# Designing an antibody against a Microbacterium gamma-glutamylcyclotransferase

The target is gamma-glutamylcyclotransferase from Microbacterium: MSTTADQLLFSYGALLGDDLRRLTFGRIIATEAAVLTGYTVDYVEVEDTRFGELTGLASHPMLRRTGNSHDKVVGELLLLTEQELDAADQFEMSLFRRGTVTLDSGREAWAYFSSR

The starting antibody Fv, with its heavy chain (HC) and light chain (LC) each numbered sequentially: VH: DVQLQESGPSLVKPSQTLSLTCSVTGDVLLVLVLSWIRKFPGNRLEYMGFVFLLGITYYNPSLKSRISITRDTSKNQYYLDLNSVTTEDTATYYCANGTGVYWGQGTLVTVSA VL: DIVLTQSPATLSVTPGNSVSLSCRASQSVYNQLHWYQQKSHESPRLLIKYASTLYSGIPSRFSGSGSGTDFTLSINSVETEDFGMYFCQQSDTFPYTFGGGTKLEIK

Modelled complex:
């Protein structure tokens, strides 16, 4: 795996906070604001209450493509190594699937979608 | 780059507690979730459980009265305890990270009188 | 528990030919199905995540498809290094479970 921080992750959910980023990545991650058009965030209840205890979230935000140019999601970009991206996958576990999106800036980034 | 290594006894008597250690070296941040998985004779794999952030654990219900997974973050070590073993617990025991990218080499534990 | 049924149990192939391995789940696991290779005396090796995502560093002759209950691992032009056991694993519903495996062997 690459040790270079060349993996871009669009964060819109639990990994928005520095506390969880430190727990997940073991370092402070510099972030950049970003906007994703054509998507919305649904909030769904997760049956495993232990995840809610860890994140402080009663409902989990889940990204959904709408294709509507008026739908926008505001989030943050994290520049990660491949190893840190694997740690993010471990944090998200089976709730999400990782895929690519094209941000309003034209940059491509990873994002987590509902697995279902 | 990270390495996982299982250690512990290779022979355990029935009714005793099987205790194994998974030692994590290298880029230890690659192990956010530590899982224990075992492979029985005949190539059947069983997901035993895992420990997650802040010590939160998930155990296979078939094992939950007998299994304990703990960790010592200062040593980068994770522990499996399986109580009251029988010959049916004879297996190769693996530790792995949560996404199954990194695995230990496995350790065979035989339960025999 | 979700039962994963792999077929065939053994698949014999001449190197250079292509094969497909089946994994069927007892209920929908959506895309939460992963494929591993395990050679004799080695640990499992992740090949495919989320039904169809090829893991970094895995040769492109490996591919995965399917969703819900029916999944396929395909190996285009099998090489001698590909022989061994193949397991599917679901991560939709805890406890996570593995299939019984398919042994890929030289014909």

Every structure and binding effect here is computed by a predictive model rather than measured.

## HC p.Phe52Leu and p.Leu53Phe

The first candidate swaps two CDR-H2 neighbours. HC Phe52 rests on target Leu54, Phe91 and Met93, and HC Leu53 on target Leu23, Leu54 and Phe91.

The swap is predicted to diminish binding, so the starting design remains the parent. No reliable pose emerges, but the result suggests that shape matters here as well as hydrophobicity.

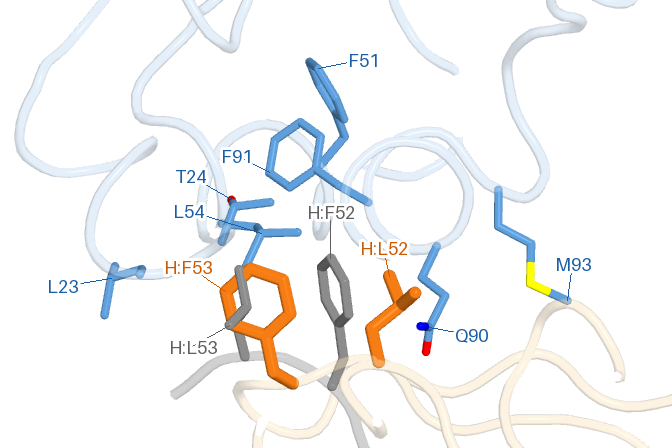
HC p.Phe52Leu and p.Leu53Phe near target Leu23, Leu54, Phe91 and Met93, with old side chains gray, new ones orange and target residues blue. Here and below, any dashes link polar atoms that lie close in one sampled model; a bond that most other predictions lack is treated as absent in the text.

## HC p.Val33Ala and p.Ile56Asp

HC Val33 hydrogen-bonds through its backbone to target Gln90, while HC Ile56 leans on target Arg50.

This candidate is superior by the score and becomes the parent. HC Ala33 keeps the backbone bond, and HC Asp56 hydrogen-bonds to target Thr49. A polar group may suit this loop, despite the like charge of target Asp48 nearby.

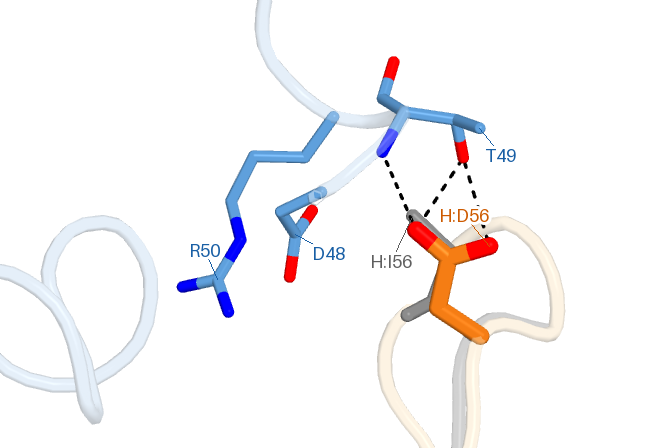
HC p.Ile56Asp beside target Asp48, Thr49 and Arg50, with the old binder overlaid on the new pose.

## HC p.Tyr58Lys and p.Thr99Lys

HC Tyr58 hydrogen-bonds to target Asp48 and Arg50. In CDR-H3, HC Thr99 bonds to target Asp86 and sits against Asp89 and Gln90.

The two lysines are predicted to diminish binding sharply and are dropped. The model cannot place the antibody with confidence. Even near acidic residues, long flexible side chains may be poor substitutes for well-placed hydroxyls.

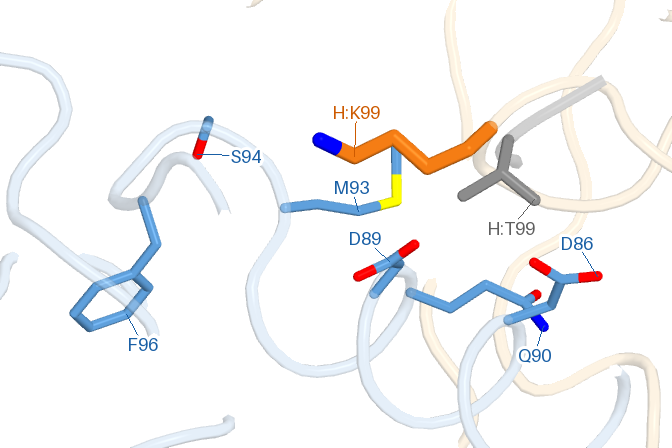
HC p.Thr99Lys with target Asp86, Asp89 and Gln90.

## LC p.Lys49Pro and p.Ser56Asn

LC Lys49, a framework residue, forms salt bridges with target Asp86 and Asp89. The backbone of LC Ser56 bonds to target Glu82.

By the score, the candidate is far inferior, and the parent stands. The pose is uncertain, though proline removes the positive charge and could distort the backbone leading into CDR-L2.

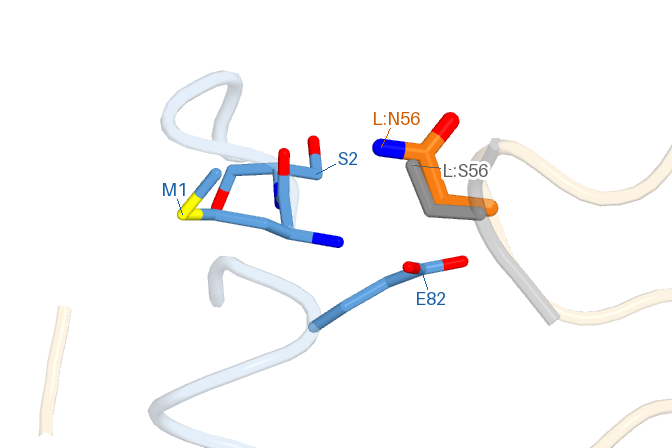
LC p.Ser56Asn near target Met1, Ser2 and Glu82.

## HC p.Leu30Ile and p.Gly98Asn

In CDR-H1, HC Leu30 touches target Gln83 and makes a backbone bond to Gln90. HC Gly98 only grazes target Gln90 and Met93.

These mutations are predicted to diminish binding and are set aside. HC Ile30 keeps the backbone bond but loses target Gln83, while HC Asn98 bonds to the target's Gln90 backbone and meets Met93. The lost packing may outweigh those gains.

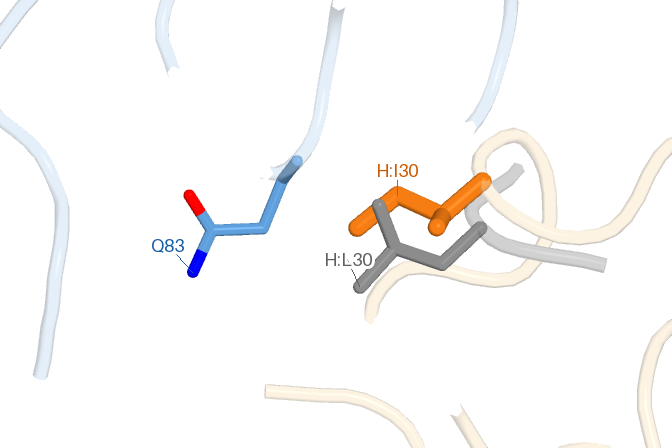
HC p.Leu30Ile next to target Gln83.

## HC p.Leu30Phe and LC p.Tyr30Trp

HC Leu30, against target Gln83, changes again, this time with LC Tyr30, which lies on target Arg97.

A boost in binding is predicted, making this the new parent. HC Phe30 spreads across target Phe25, Gln83, Glu84 and Ala87, and LC Trp30 reaches target Arg97, Arg98 and Phe113. Both larger side chains cover more surface, so either could be responsible.

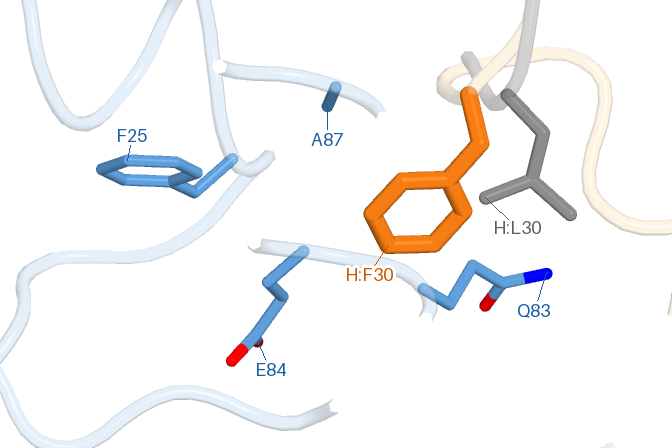
HC p.Leu30Phe among target Phe25, Gln83, Glu84 and Ala87.

## HC p.Asp56Asn and LC p.Tyr96Arg

HC Asp56 bonds to target Thr49, close to Asp48. In CDR-L3, LC Tyr96 contacts target Met93 and bonds to the Ser94 backbone.

The result is much inferior by the score and is discarded. HC Asn56 retains its bond and sheds the charge repulsion. LC Arg96 loses its bond and puts a charge against the target's nonpolar Met93, making it the likelier cause.

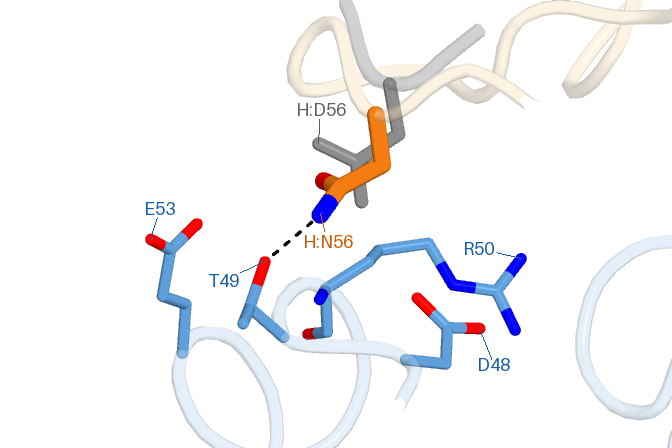
HC p.Asp56Asn with target Asp48, Thr49, Arg50 and Glu53.

## HC p.Phe50Glu and LC p.Tyr55Glu

Two aromatic residues become glutamates: HC Phe50, which covers target Met93, and LC Tyr55, which adjoins target Glu82.

Predicted binding diminishes steeply, so neither is kept. No dependable pose is found, but one acid would plausibly face a nonpolar side chain and the other a like charge.

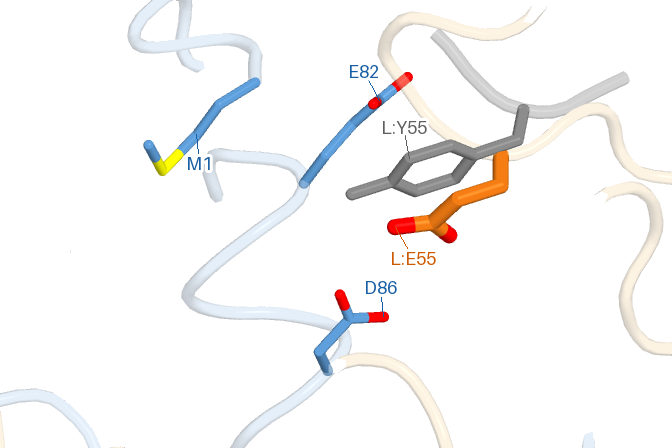
LC p.Tyr55Glu near target Met1, Glu82 and Asp86.

## HC p.Phe50Met and LC p.Gln32Tyr

Here HC Phe50, on target Met93, changes alongside LC Gln32, which touches target Arg97.

This pair is far inferior by the score, leaving the parent in place. HC Met50 still meets target Met93, and LC Tyr32 adds backbone contacts by hydrogen-bonding to target Arg97 and Arg98. However, HC Asp56 and Tyr58 lose bonds to target Thr49 and Asp48. The local contacts alone do not explain so large a drop.

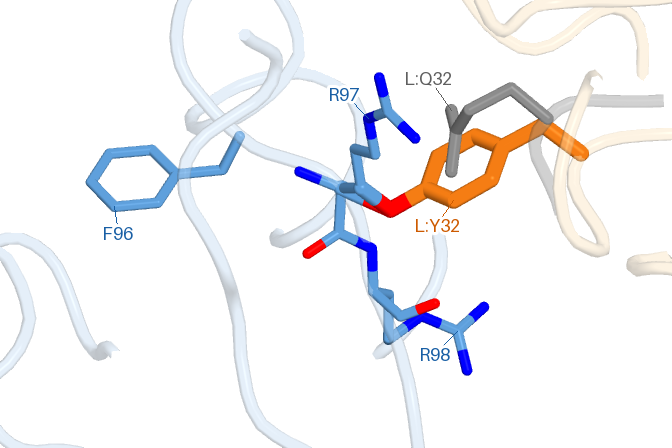
LC p.Gln32Tyr beside target Phe96, Arg97 and Arg98.

## HC p.Phe52His and p.Leu54Ile

In the current parent, HC Phe52 contacts target Arg50 and Phe91, and HC Leu54 touches the target's own Leu54.

The mutations are predicted to boost binding, and both carry forward. HC His52 stays on target Phe91 while hydrogen-bonding to the backbone of Gln90 and Phe91. HC Ile54 reaches target Arg50, Phe51 and Leu54. Histidine probably suits this spot by combining a flat ring with polar nitrogens.

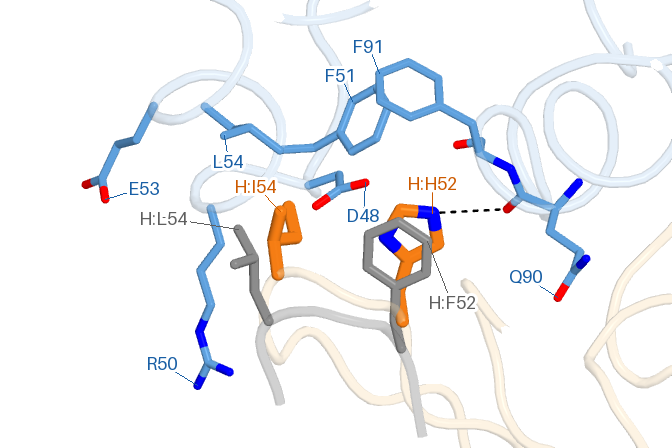
HC p.Phe52His and p.Leu54Ile with target Arg50, Phe51, Leu54, Gln90 and Phe91.

## HC p.Phe50Tyr, HC p.Gly55Ser and LC p.Tyr55Arg

HC Phe50 sits on target Met93, HC Gly55 brushes target Arg50, and LC Tyr55 rests against target Glu82.

The trio is superior by the score and takes over as parent. HC Tyr50 keeps its packing and bonds to target Ser94. HC residues 52 to 55 gain backbone bonds to target Arg50 and Phe51. LC Arg55 touches target Met1 and forms a salt bridge with Glu82. Complementary charge and a better-anchored CDR-H2 may both contribute.

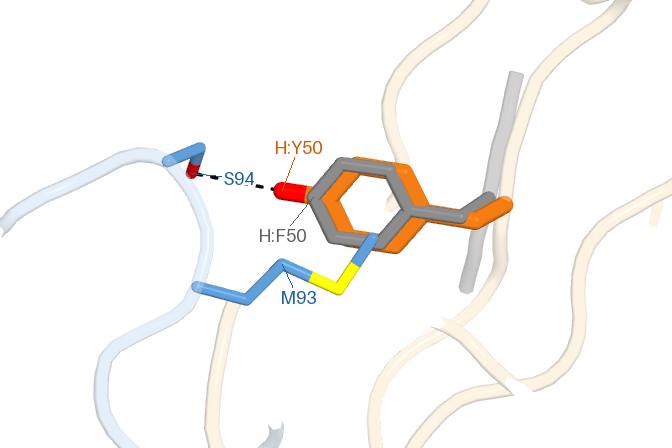
HC p.Phe50Tyr beside target Met93 and Ser94.

## HC p.Tyr50Gln and p.Val101Arg

HC Tyr50 engages target Met93 and Ser94, while HC Val101 lies against target Met1 and Asp86.

Binding is predicted to diminish, and the candidate goes no further. HC Gln50 keeps only the target Met93 contact. HC Arg101 gains a salt bridge to target Glu82 but leaves Met1. Every candidate lacking a ring at HC 50 has fared worse, which hints that the ring matters, although each carried a second mutation.

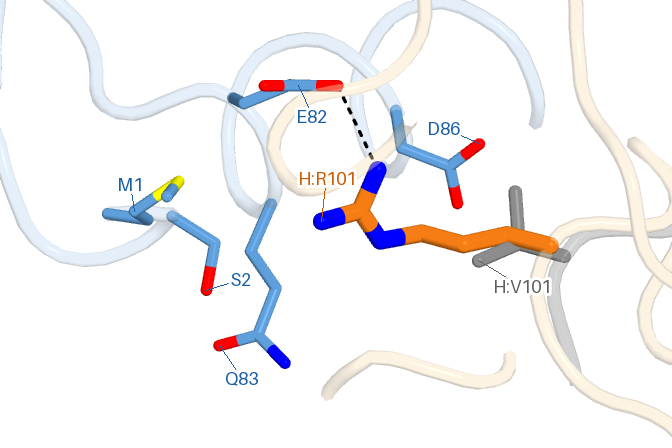
HC p.Val101Arg near target Met1, Glu82 and Asp86.

## LC p.Trp30His and p.Tyr50Trp

LC Trp30 contacts target Arg97 and Phe113. In CDR-L2, LC Tyr50 bonds to target Asp89 and leans on Arg98.

Predicted binding is essentially unchanged, so the parent stays. LC His30 holds only target Arg97, and LC Trp50 trades target Asp89 for Arg97 while keeping Arg98. This surface may accept various rings, or the effects may cancel.

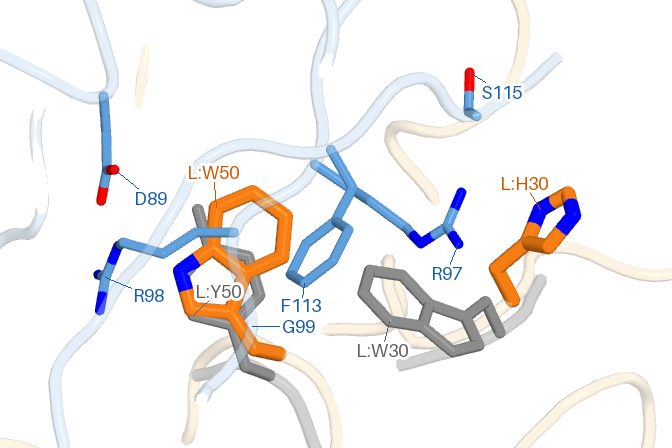
LC p.Tyr50Trp and p.Trp30His with target Asp89, Arg97, Arg98 and Phe113.

## LC p.Thr53Tyr and p.Asp92Val

LC Thr53 skims target Trp110, and LC Asp92 forms a salt bridge with target Arg97.

The candidate is about level by the score and is not adopted. LC Tyr53 settles against target Trp110, while LC Val92 gives up the bridge and just reaches target Ser115. New packing may offset the loss, or the bridge may contribute little.

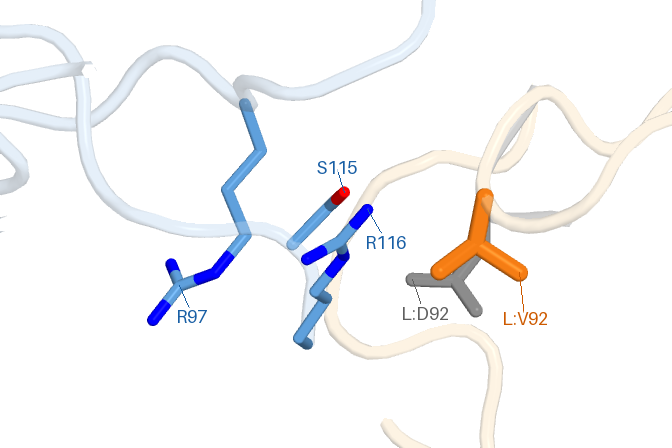
LC p.Asp92Val near target Arg97, Ser115 and Arg116.

## LC p.Tyr50Val and p.Thr53Ser

Two CDR-L2 residues shrink: LC Tyr50, which engages target Asp89 and Arg98, and LC Thr53, at the edge of target Trp110.

Together they are predicted to boost binding, giving a new parent. LC Val50 and Ser53 both contact target Trp110, and the bond to Asp89 disappears. Less bulk may let the loop sit closer to the tryptophan.

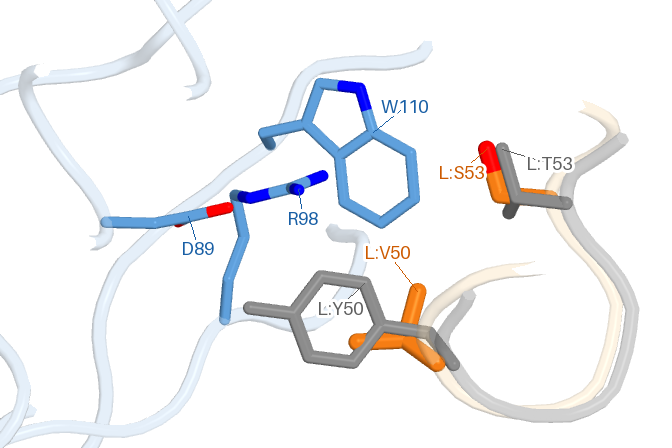
LC p.Tyr50Val and p.Thr53Ser with target Asp89, Arg98 and Trp110.

## HC p.Phe30Leu and p.Ser55Asn

HC Phe30 spans target Phe25, Gln83, Glu84 and Ala87, and the HC Ser55 backbone bonds to target Arg50.

This candidate is inferior by the score, and the parent is retained. Of that patch, HC Leu30 reaches only Gln83. HC Asn55 loses its backbone bond, as do HC His52 and Ile54. Thinner packing and a looser CDR-H2 are both plausible causes.

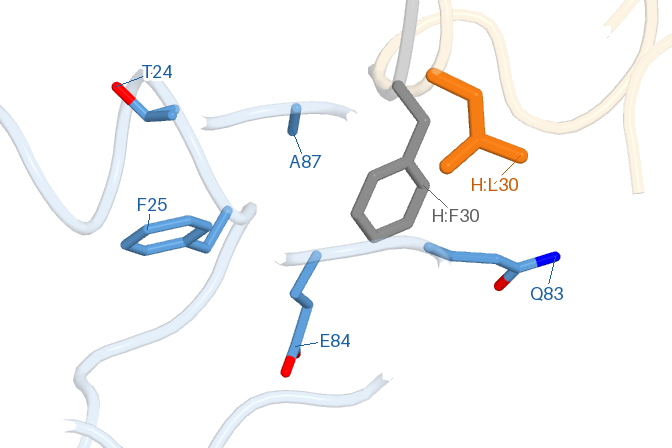
HC p.Phe30Leu among target Phe25, Gln83, Glu84 and Ala87.

## What the predictions favor

The best design overall is the parent that gained LC p.Tyr50Val and p.Thr53Ser. It is far superior to the start by the score, and its modelled interface is confident.

Its sequence: VH: DVQLQESGPSLVKPSQTLSLTCSVTGDVLFVLALSWIRKFPGNRLEYMGYVHLISDTYYNPSLKSRISITRDTSKNQYYLDLNSVTTEDTATYYCANGTGVYWGQGTLVTVSA VL: DIVLTQSPATLSVTPGNSVSLSCRASQSVWNQLHWYQQKSHESPRLLIKVASSLRSGIPSRFSGSGSGTDFTLSINSVETEDFGMYFCQQSDTFPYTFGGGTKLEIK

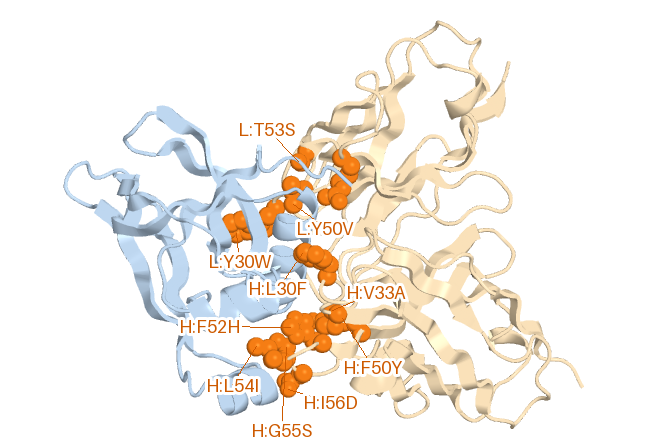
The final complex, with the target pale blue, the binder pale orange and side chains that differ from the start as orange spheres.

Because mutations always came in groups, these preferences are inferences. The modelled interface centres on the target helix bearing Asp86, Gln90, Phe91 and Met93. HC Phe30, Leu32 and Ala33 bond to target Gln90 through their backbones, and HC Asn97 and Thr99 offer short polar side chains to target Asp86.

Around that centre, the predictions favor rings: phenylalanine at HC 30 for the target's Phe25 patch, histidine at HC 52 for target Phe91, and aromatics at HC 50 and LC 96 for target Met93. The tyrosine at HC 50 loses its hydrogen bond in the final design, so its ring probably matters more than its hydroxyl. Isoleucine at HC 54, followed by serine and aspartate, suits the target stretch from Asp48 to Leu54.

On the light chain, they favor arginine at LC 55 opposite target Glu82, small residues at LC 50 and 53 against target Trp110, and a ring at LC 30 on target Arg97.

They disfavor charges beside target Met93, an acid facing target Glu82, proline at LC 49, and lysines replacing HC Tyr58 and Thr99. An added hydrogen bond or salt bridge is no guarantee of better predicted binding when existing contacts are lost with it.